# Pairing a minibinder with the basic strand edge of ribosomal protein uS17

A surface crowded with lysine and arginine poses a mixed chemical problem. Their charged tips can pair with acids, but their long stems are hydrocarbon, and the backbone beneath has its own hydrogen bonds to satisfy. This site on bacterial small ribosomal subunit protein uS17 was such a surface, and its partner was an 80-residue minibinder. All structures and binding effects described here were predicted by computation, and none was measured in an experiment.

Target sequence: MPKKELIGRVVSDKMEKTIVVAVETKYPHPKYGKIIKKTNRFKAHDEENTSHTGDTVRIRESRPLSRDKRWELTEIVHKTL

Starting binder: DEELVASLAMIARDFFERHRLAREFRAFIAMLRAVLRSELPDVERSMRTPNFSMRIRRRNGVLTITLADPDMETDITLDQ

Backbone model:
């Protein structure tokens, strides 16, 4: 079975071999007529430092690389530059 | 009011269960109720421990919940 994969936007690339990826989910609430927005930010491993802030990327759940890193970059879906 | 508390708690529950923060989830519910019951236009409640922090804020008509530990940060927002 494949590991869980998510598509998100890189919001930080300041750390060596590590990016922060934001994944957003929207929940419509019928009674309040409003949308509840949830944004999860994950640290993902980018071995070659190939992705940068603003890029849309695919990440995959991996064995913990450290306490803070349980995801790895698998694909750059869209580069901002 | 209690329906909104229940909805936001359900959305946030994954974070607390994933990180095994059951006592903190109860504190979260109490803080959420306090913010939602407040008549002040701007109000904030927060809690921090060595491995976890949370903040519930209403400001400029927007309710923002921030949950963080070392590996993950979750923001939940709702226009009020």
């Amino acid at each position: 079975m494949p590991k869980k994969e998510l598509i998100g936007r890189v919001v930080s690339d300041k750390m060596e071999k590590t990016i922060v990826v934001a994944v957003e989910t929207k929940y419509p609430h019928p009674k309040y007529g409003k949308i509840i927005k949830k944004t999860n930010r994950f640290k993902a491993h980018d071995e070659e430092n190939t992705s940068h802030t603003g890029d849309t990327v695919r990440i995959r759940e991996s064995r913990p690389l450290s306490r803070d890193k349980r995801w790895e970059l698998t694909e750059i879906v869209h580069k901002t530059l | 009011d209690e329906e909104l508390v229940a909805s936001l708690a359900m959305i946030a529950r994954d974070f607390f269960e994933r990180h095994r923060l059951a006592r903190e989830f109860r504190a979260f519910i109490a803080m959420l109720r306090a913010v939602l019951r407040s008549e002040l236009p701007d109000v904030e409640r927060s809690m921090r421990t060595p491995n976890f922090s949370m903040r519930i804020r209403r400001r400029n008509g927007v309710l923002t919940i921030t949950l963080a530990d070392p590996d993950m940060e979750t923001d939940i927002t709702l226009d009020q």

In the starting model, the binder's fourth strand paired with the target backbone at Lys37, Thr39 and Arg41, while its first helix rested on the target's Tyr27, Ile36 and Lys38. Each variant was compared with the parent sequence, the best design up to that point. Substitutions and residues belong to the binder unless assigned to the target.

## Variant 1

D1M, L4I and E73T left the modelled interaction about as strong as before. On the fourth strand, Thr73 kept the backbone hydrogen bond to target Arg41 but lacked the glutamate's salt bridge, suggesting that this charge pair was dispensable. Met1 lost a faint contact with target Tyr32, and Ile4 grazed target His29. The parent sequence was retained.

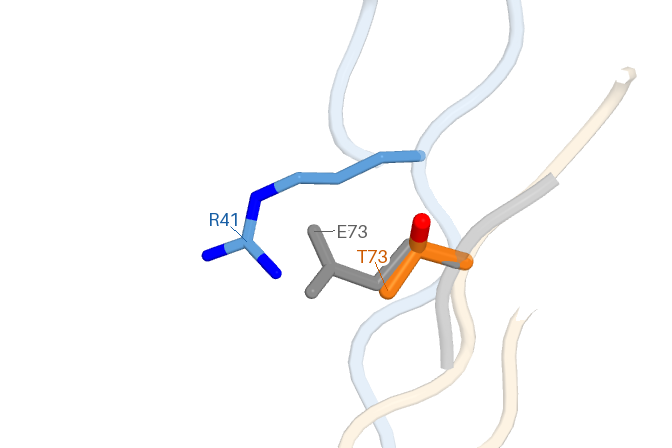
E73T beside target Arg41, with the old side chain in gray, the new one in orange and the target in blue. The close-ups each come from a single predicted structure, whose polar contacts are dashed; the description keeps to bonds found in a majority of the models.

## Variant 2

With T49E, N51D and D69A, the modelled interaction became much stronger. Loop residue Asn51 had made no steady contact, whereas Asp51 formed a salt bridge with target Arg67. Pro70 also settled against that arginine, Asp71 gained a backbone hydrogen bond to target Lys43, and Asp1 hydrogen-bonded to target Tyr32. The new charge pair was a plausible cause, although Glu49 and Ala69, neither in steady contact, could have helped indirectly. This variant became the parent sequence.

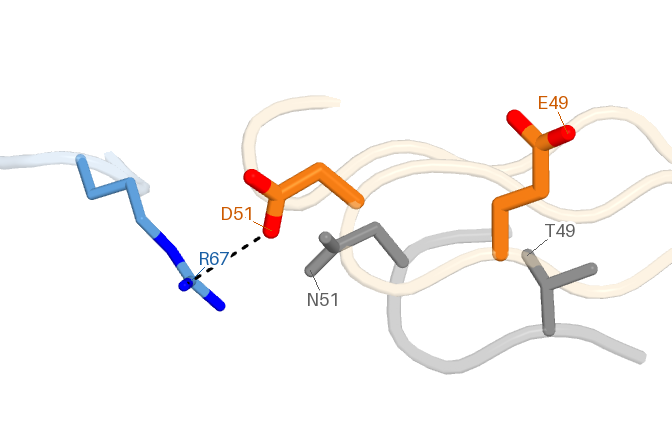
N51D and T49E, shown with target Arg67.

## Variant 3

I11Q, P70H and T74N made the modelled interaction much weaker, and no reliable bound arrangement emerged. In the parent sequence, Ile11 of the first helix had packed against the target's Tyr27, Ile36 and Lys38, Pro70 against its Arg67 and Asp68, and Thr74 against its Lys38. A polar amide may have suited the greasy patch at position 11 poorly, but the three effects could not be separated.

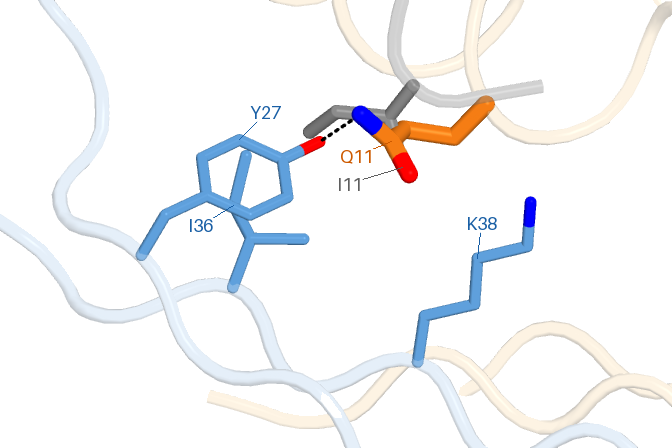
I11Q with target Tyr27, Ile36 and Lys38.

## Variant 4

Combining I11V, P70L and D75E made little difference to the modelled interaction. Valine, also branched and nonpolar, preserved the contacts of Ile11. Leu70 still touched target Arg67, though not Asp68. Glu75 held the backbone bond to target Thr39 without the aspartate's salt bridge to target Arg41, so that bridge also looked expendable. Nothing was carried forward.

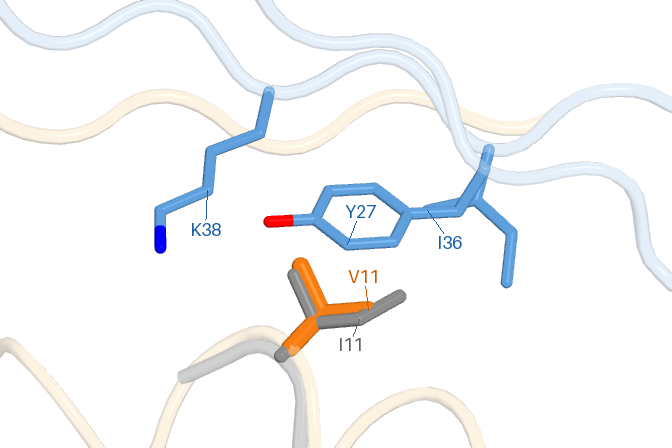
I11V with target Tyr27, Ile36 and Lys38.

## Variant 5

The modelled interaction for D1S, T74D and I76M was far weaker. Asp74 kept the threonine's hydrogen bond to target Asn40 and even added a salt bridge to target Lys38, on which Met76 still packed. However, Ser1 lost the bond to target Tyr32, and Met72 slipped off target Asn40. Threonine and isoleucine are beta-branched residues that favor strands, so replacing both may have cost more than the charge pair returned.

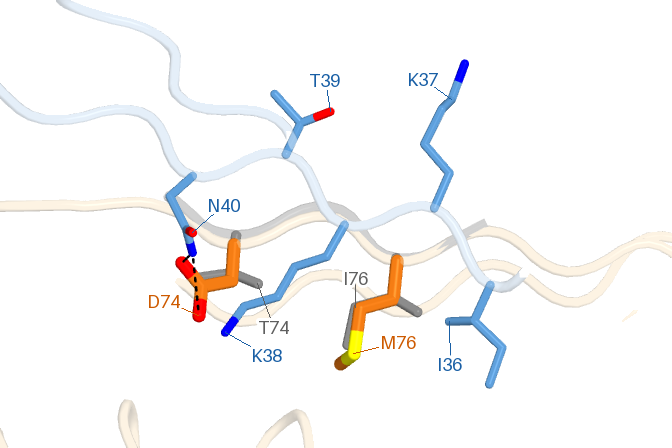
T74D and I76M along target Ile36, Lys37, Lys38, Thr39 and Asn40.

## Variant 6

L4Q, P70W and T77D weakened the modelled interaction sharply. Gln4 only brushed target His29, as leucine had, and Asp77 kept the backbone bond to target Lys37. Trp70 touched target Arg67 but not Asp68, and Asp71 lost its bond to target Lys43. The same losses had been tolerated in variant 4, so they explained little. Aspartate's poor strand propensity was one possible cause.

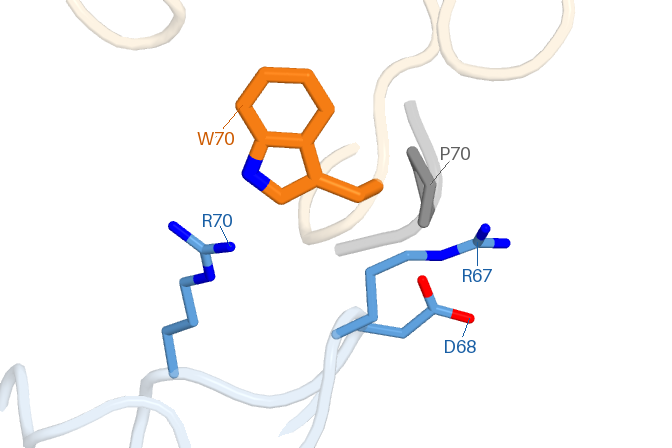
P70W near target Arg67, Asp68 and Arg70.

## Variant 7

After R18H, I76D and T77D, the modelled interaction was much weaker, with no dependable placement of the binder. Arg18 on the first helix had formed a salt bridge with target Glu61, despite lying near the like-charged target Lys4. Histidine is shorter and mostly neutral, making it a poor replacement. Adjacent aspartates may also have disrupted the pairing strand and removed the nonpolar cover that Ile76 gave target Lys38.

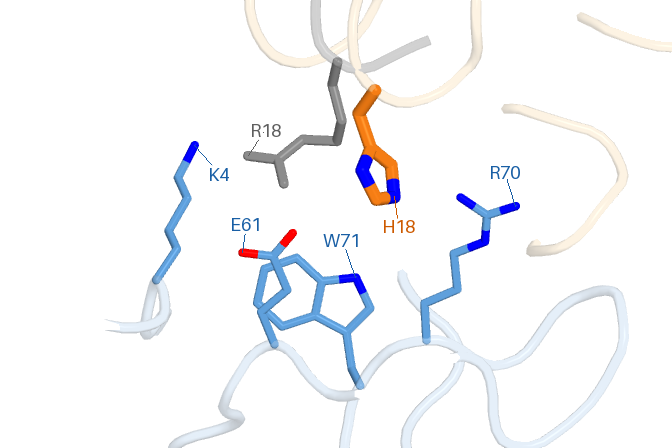
R18H with target Lys4, Glu61, Arg70 and Trp71.

## Variant 8

E3Q, S7T and R18A, all in the first helix, also gave a much weaker modelled interaction. Gln3 traded a salt bridge with target Lys31 for packing on target Pro30. Thr7 exchanged a hydrogen bond to target His29 for packing on the target's Pro30 and Ile36. Ala18 could not reach target Glu61. A new salt bridge between Asp14 and target Lys38 did not compensate, and Arg18 was again implicated without being isolated.

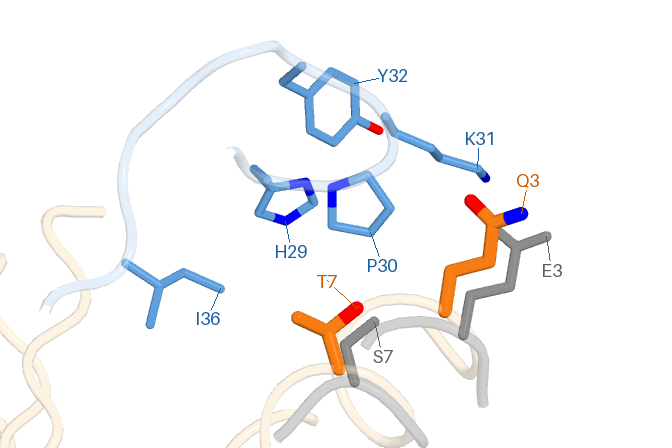
E3Q and S7T facing target His29, Pro30, Lys31, Tyr32 and Ile36.

## Variant 9

Under I11T, T77V and L78E, the modelled interaction weakened greatly, and the binder had no trustworthy docked position. Ile11 and Leu78 had both packed on target Ile36, so polar replacements probably suited that hydrophobic surface badly. Valine could in principle have kept the backbone bond from position 77 to target Lys37, but its own effect was unresolved.

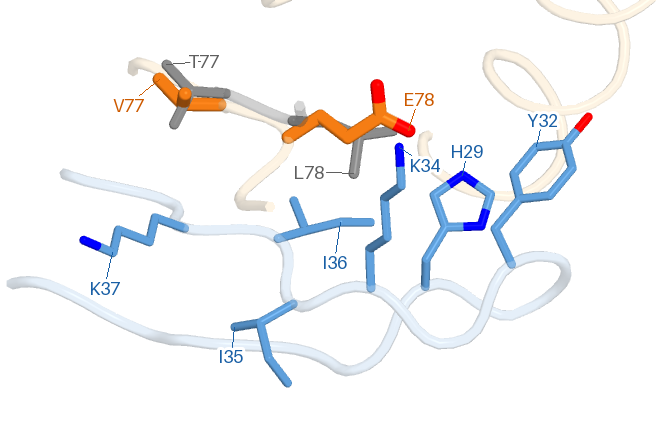
L78E and T77V near target His29, Tyr32, Lys34, Ile35, Ile36 and Lys37.

## Variant 10

S7N, E73S and D75Q left the modelled interaction essentially unchanged. Asn7 lost the serine's hydrogen bond to target His29 and merely grazed target Pro30. Ser73 and Gln75 gave up their salt bridges to target Arg41 while preserving the backbone bonds to the target's Arg41 and Thr39. Backbone pairing appeared to matter more here than charge. The parent sequence stayed in place.

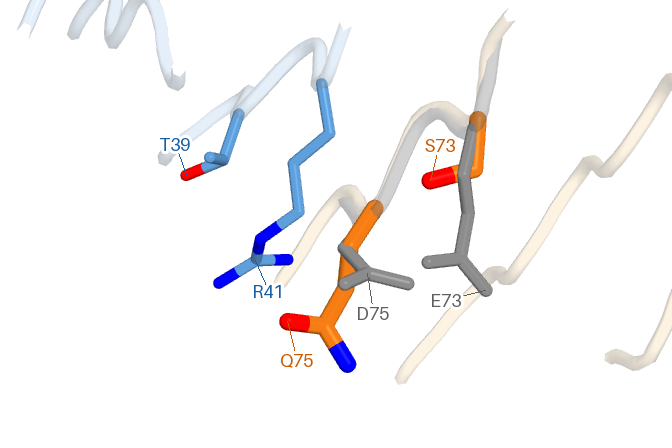
D75Q and E73S opposite target Thr39 and Arg41.

## Variant 11

D51N, D71N and T74I produced a far weaker modelled interaction. Changing the loop acids to amides removed the salt bridges from position 51 to target Arg67 and from position 71 to target Arg70. Ile74 packed on the target's Lys38 and Asn40 but had no hydroxyl to bond with the latter. Arg18 also lost target Glu61. The result fitted a role for the loop charges, though Thr74 could have mattered as much.

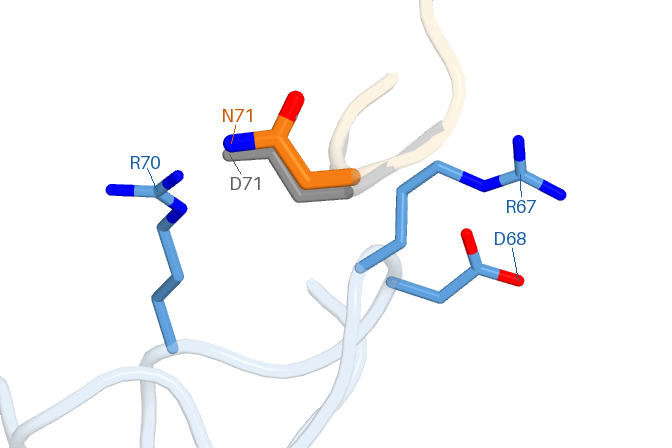
D71N with target Arg67, Asp68 and Arg70.

## Variant 12

For S7Y, F28M and V43P, the modelled interaction held roughly steady. Tyr7 replaced the serine's bond to target His29 with packing on the target's Tyr27, Pro30 and Ile36 and a hydrogen bond to the backbone of its Pro28. Positions 28 and 43 of the binder made no steady contact. The ring's gains may have been offset elsewhere, for example by proline in the first strand. The substitutions were not kept.

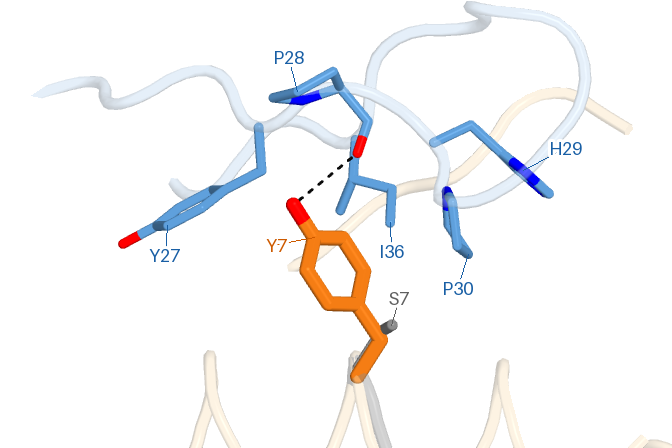
S7Y against target Tyr27, Pro28, His29, Pro30 and Ile36.

## Variant 13

M72L, E73H and L78A strengthened the modelled interaction. Leu72 packed on the target's Asn40 and Phe42 as methionine had, and His73 kept only the backbone bond to target Arg41. Ala78 touched target Ile36 but no longer Lys34. Its smaller size may have let neighbors settle, since Asp79 gained a backbone hydrogen bond to target His29, and Glu3 and Leu4 packed on target Pro30.

The bonds from Asp1 to target Tyr32, Glu3 to target Lys31 and Asp71 to target Lys43 disappeared, suggesting that none was essential. All three substitutions entered the parent sequence.

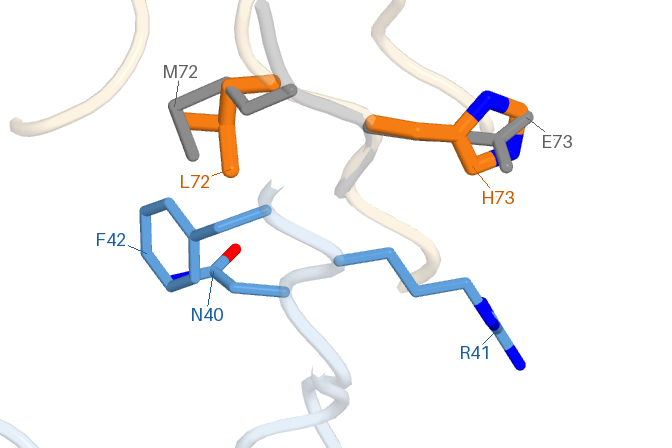
M72L and E73H with target Asn40, Arg41 and Phe42.

## Variant 14

The modelled interaction with L72M, H73E and A78V was weaker than that of the new parent sequence. Met72 packed as leucine had, and Glu73 restored the salt bridge to target Arg41. Val78 still touched target Ile36, but Asp79 lost its contacts with the target's His29 and Lys34. This was consistent with a preference for a small residue at position 78, without proving it.

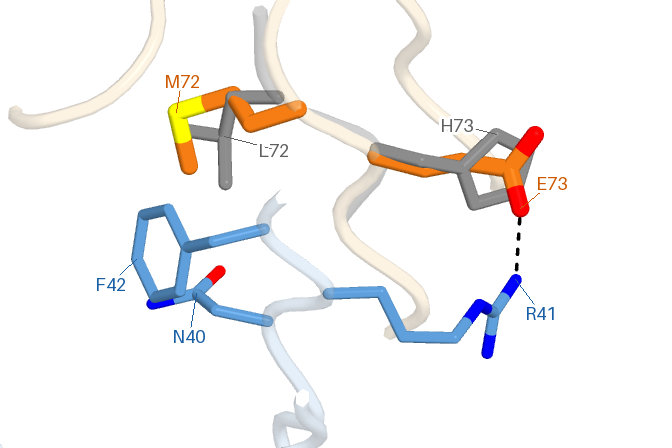
L72M and H73E with target Asn40, Arg41 and Phe42.

## Variant 15

S7F, A27L and H73E weakened the modelled interaction. Ser7 had rested on target Pro30, and Phe7 extended that packing to the target's Tyr27 and Ile36. Meanwhile, Glu3 and Leu4 left target Pro30 and Ile11 left target Ile36, so the ring may have displaced its neighbors. Asp1 gained a salt bridge to target Lys31, Glu73 formed none, and Leu27 made no steady contact.

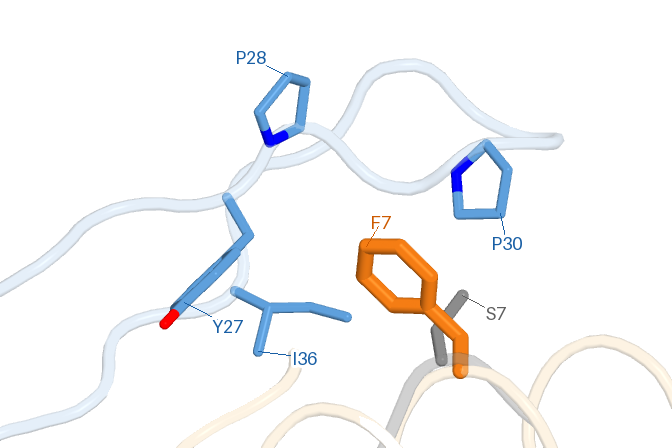
S7F with target Tyr27, Pro28, Pro30 and Ile36.

## Variant 16

With I11T, L72I and D75Y, the modelled interaction became far weaker. Thr11 and Ile72 kept their predecessors' contacts, while Tyr75 packed on target Arg41 in place of a salt bridge. Asp71 lost its bridge to target Arg70, Leu4 left target Pro30, and Ala78 left target Ile36. Because the similarly shaped valine had been tolerated at position 11, threonine's hydroxyl was a plausible liability on that nonpolar patch.

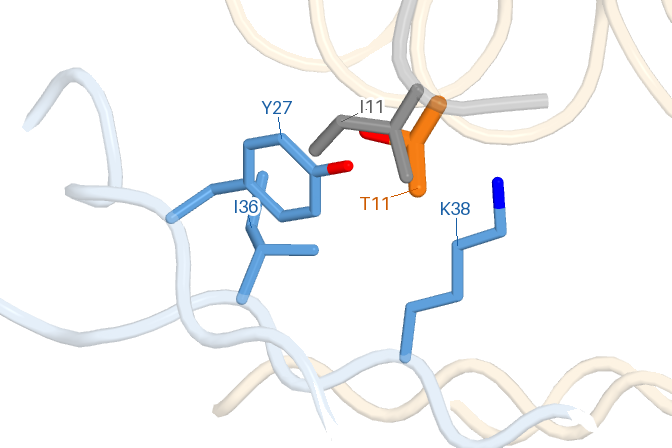
I11T with target Tyr27, Ile36 and Lys38.

## Variant 17

L8H, D71E and D79L left the modelled interaction much weaker. His8 still touched target Ile36, but with a more polar side chain. Glu71 kept its charge yet lost the salt bridge to target Arg70, suggesting that side-chain length mattered. Leu79 lost the backbone bond to target His29 and only skimmed target Lys34. The parent sequence was retained.

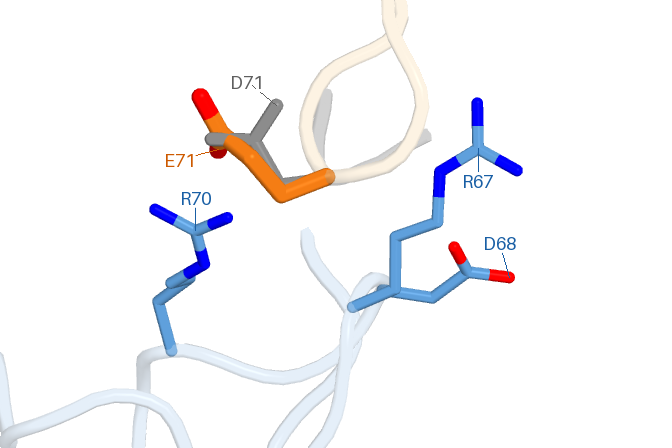
D71E with target Arg67, Asp68 and Arg70.

## What the predictions favor

The best design was variant 13, which carried T49E, N51D, D69A, M72L, E73H and L78A. Its modelled interaction was much stronger than the starting binder's, and its interface was predicted with confidence.

Final binder: DEELVASLAMIARDFFERHRLAREFRAFIAMLRAVLRSELPDVERSMREPDFSMRIRRRNGVLTITLAAPDLHTDITADQ

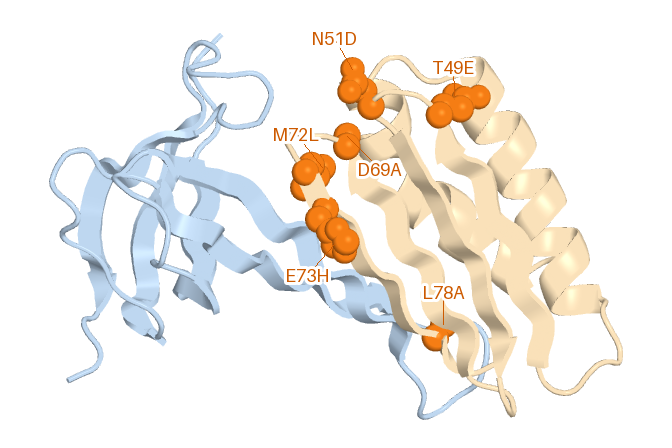
The final complex, with the target in pale blue, the binder in pale orange and side chains that differ from the start as orange spheres.

Since substitutions always came in groups, preferences at single positions remained inferences. The predictions favored a strand pairing through positions 73, 75 and 77 with the target's Arg41, Thr39 and Lys37. Along it, they favored Leu72 against target Phe42, Thr74 bonding to target Asn40, Ile76 on target Lys38, threonine at 77, and a small Ala78 followed by Asp79. On the helix, they favored nonpolar residues at positions 8 and 11 against target Ile36, with isoleucine or valine at 11, and Arg18 reaching target Glu61.

Acids were favored at particular places, notably Asp51 and Asp71 opposite the target's Arg67 and Arg70, whereas salt bridges to its Arg41 appeared optional. The predictions argued against polar residues at position 11, aspartate at 74, 76 or 77, and loss of Arg18 or the loop aspartates. Aromatic bulk at position 7 brought no predicted gain despite its broader contact.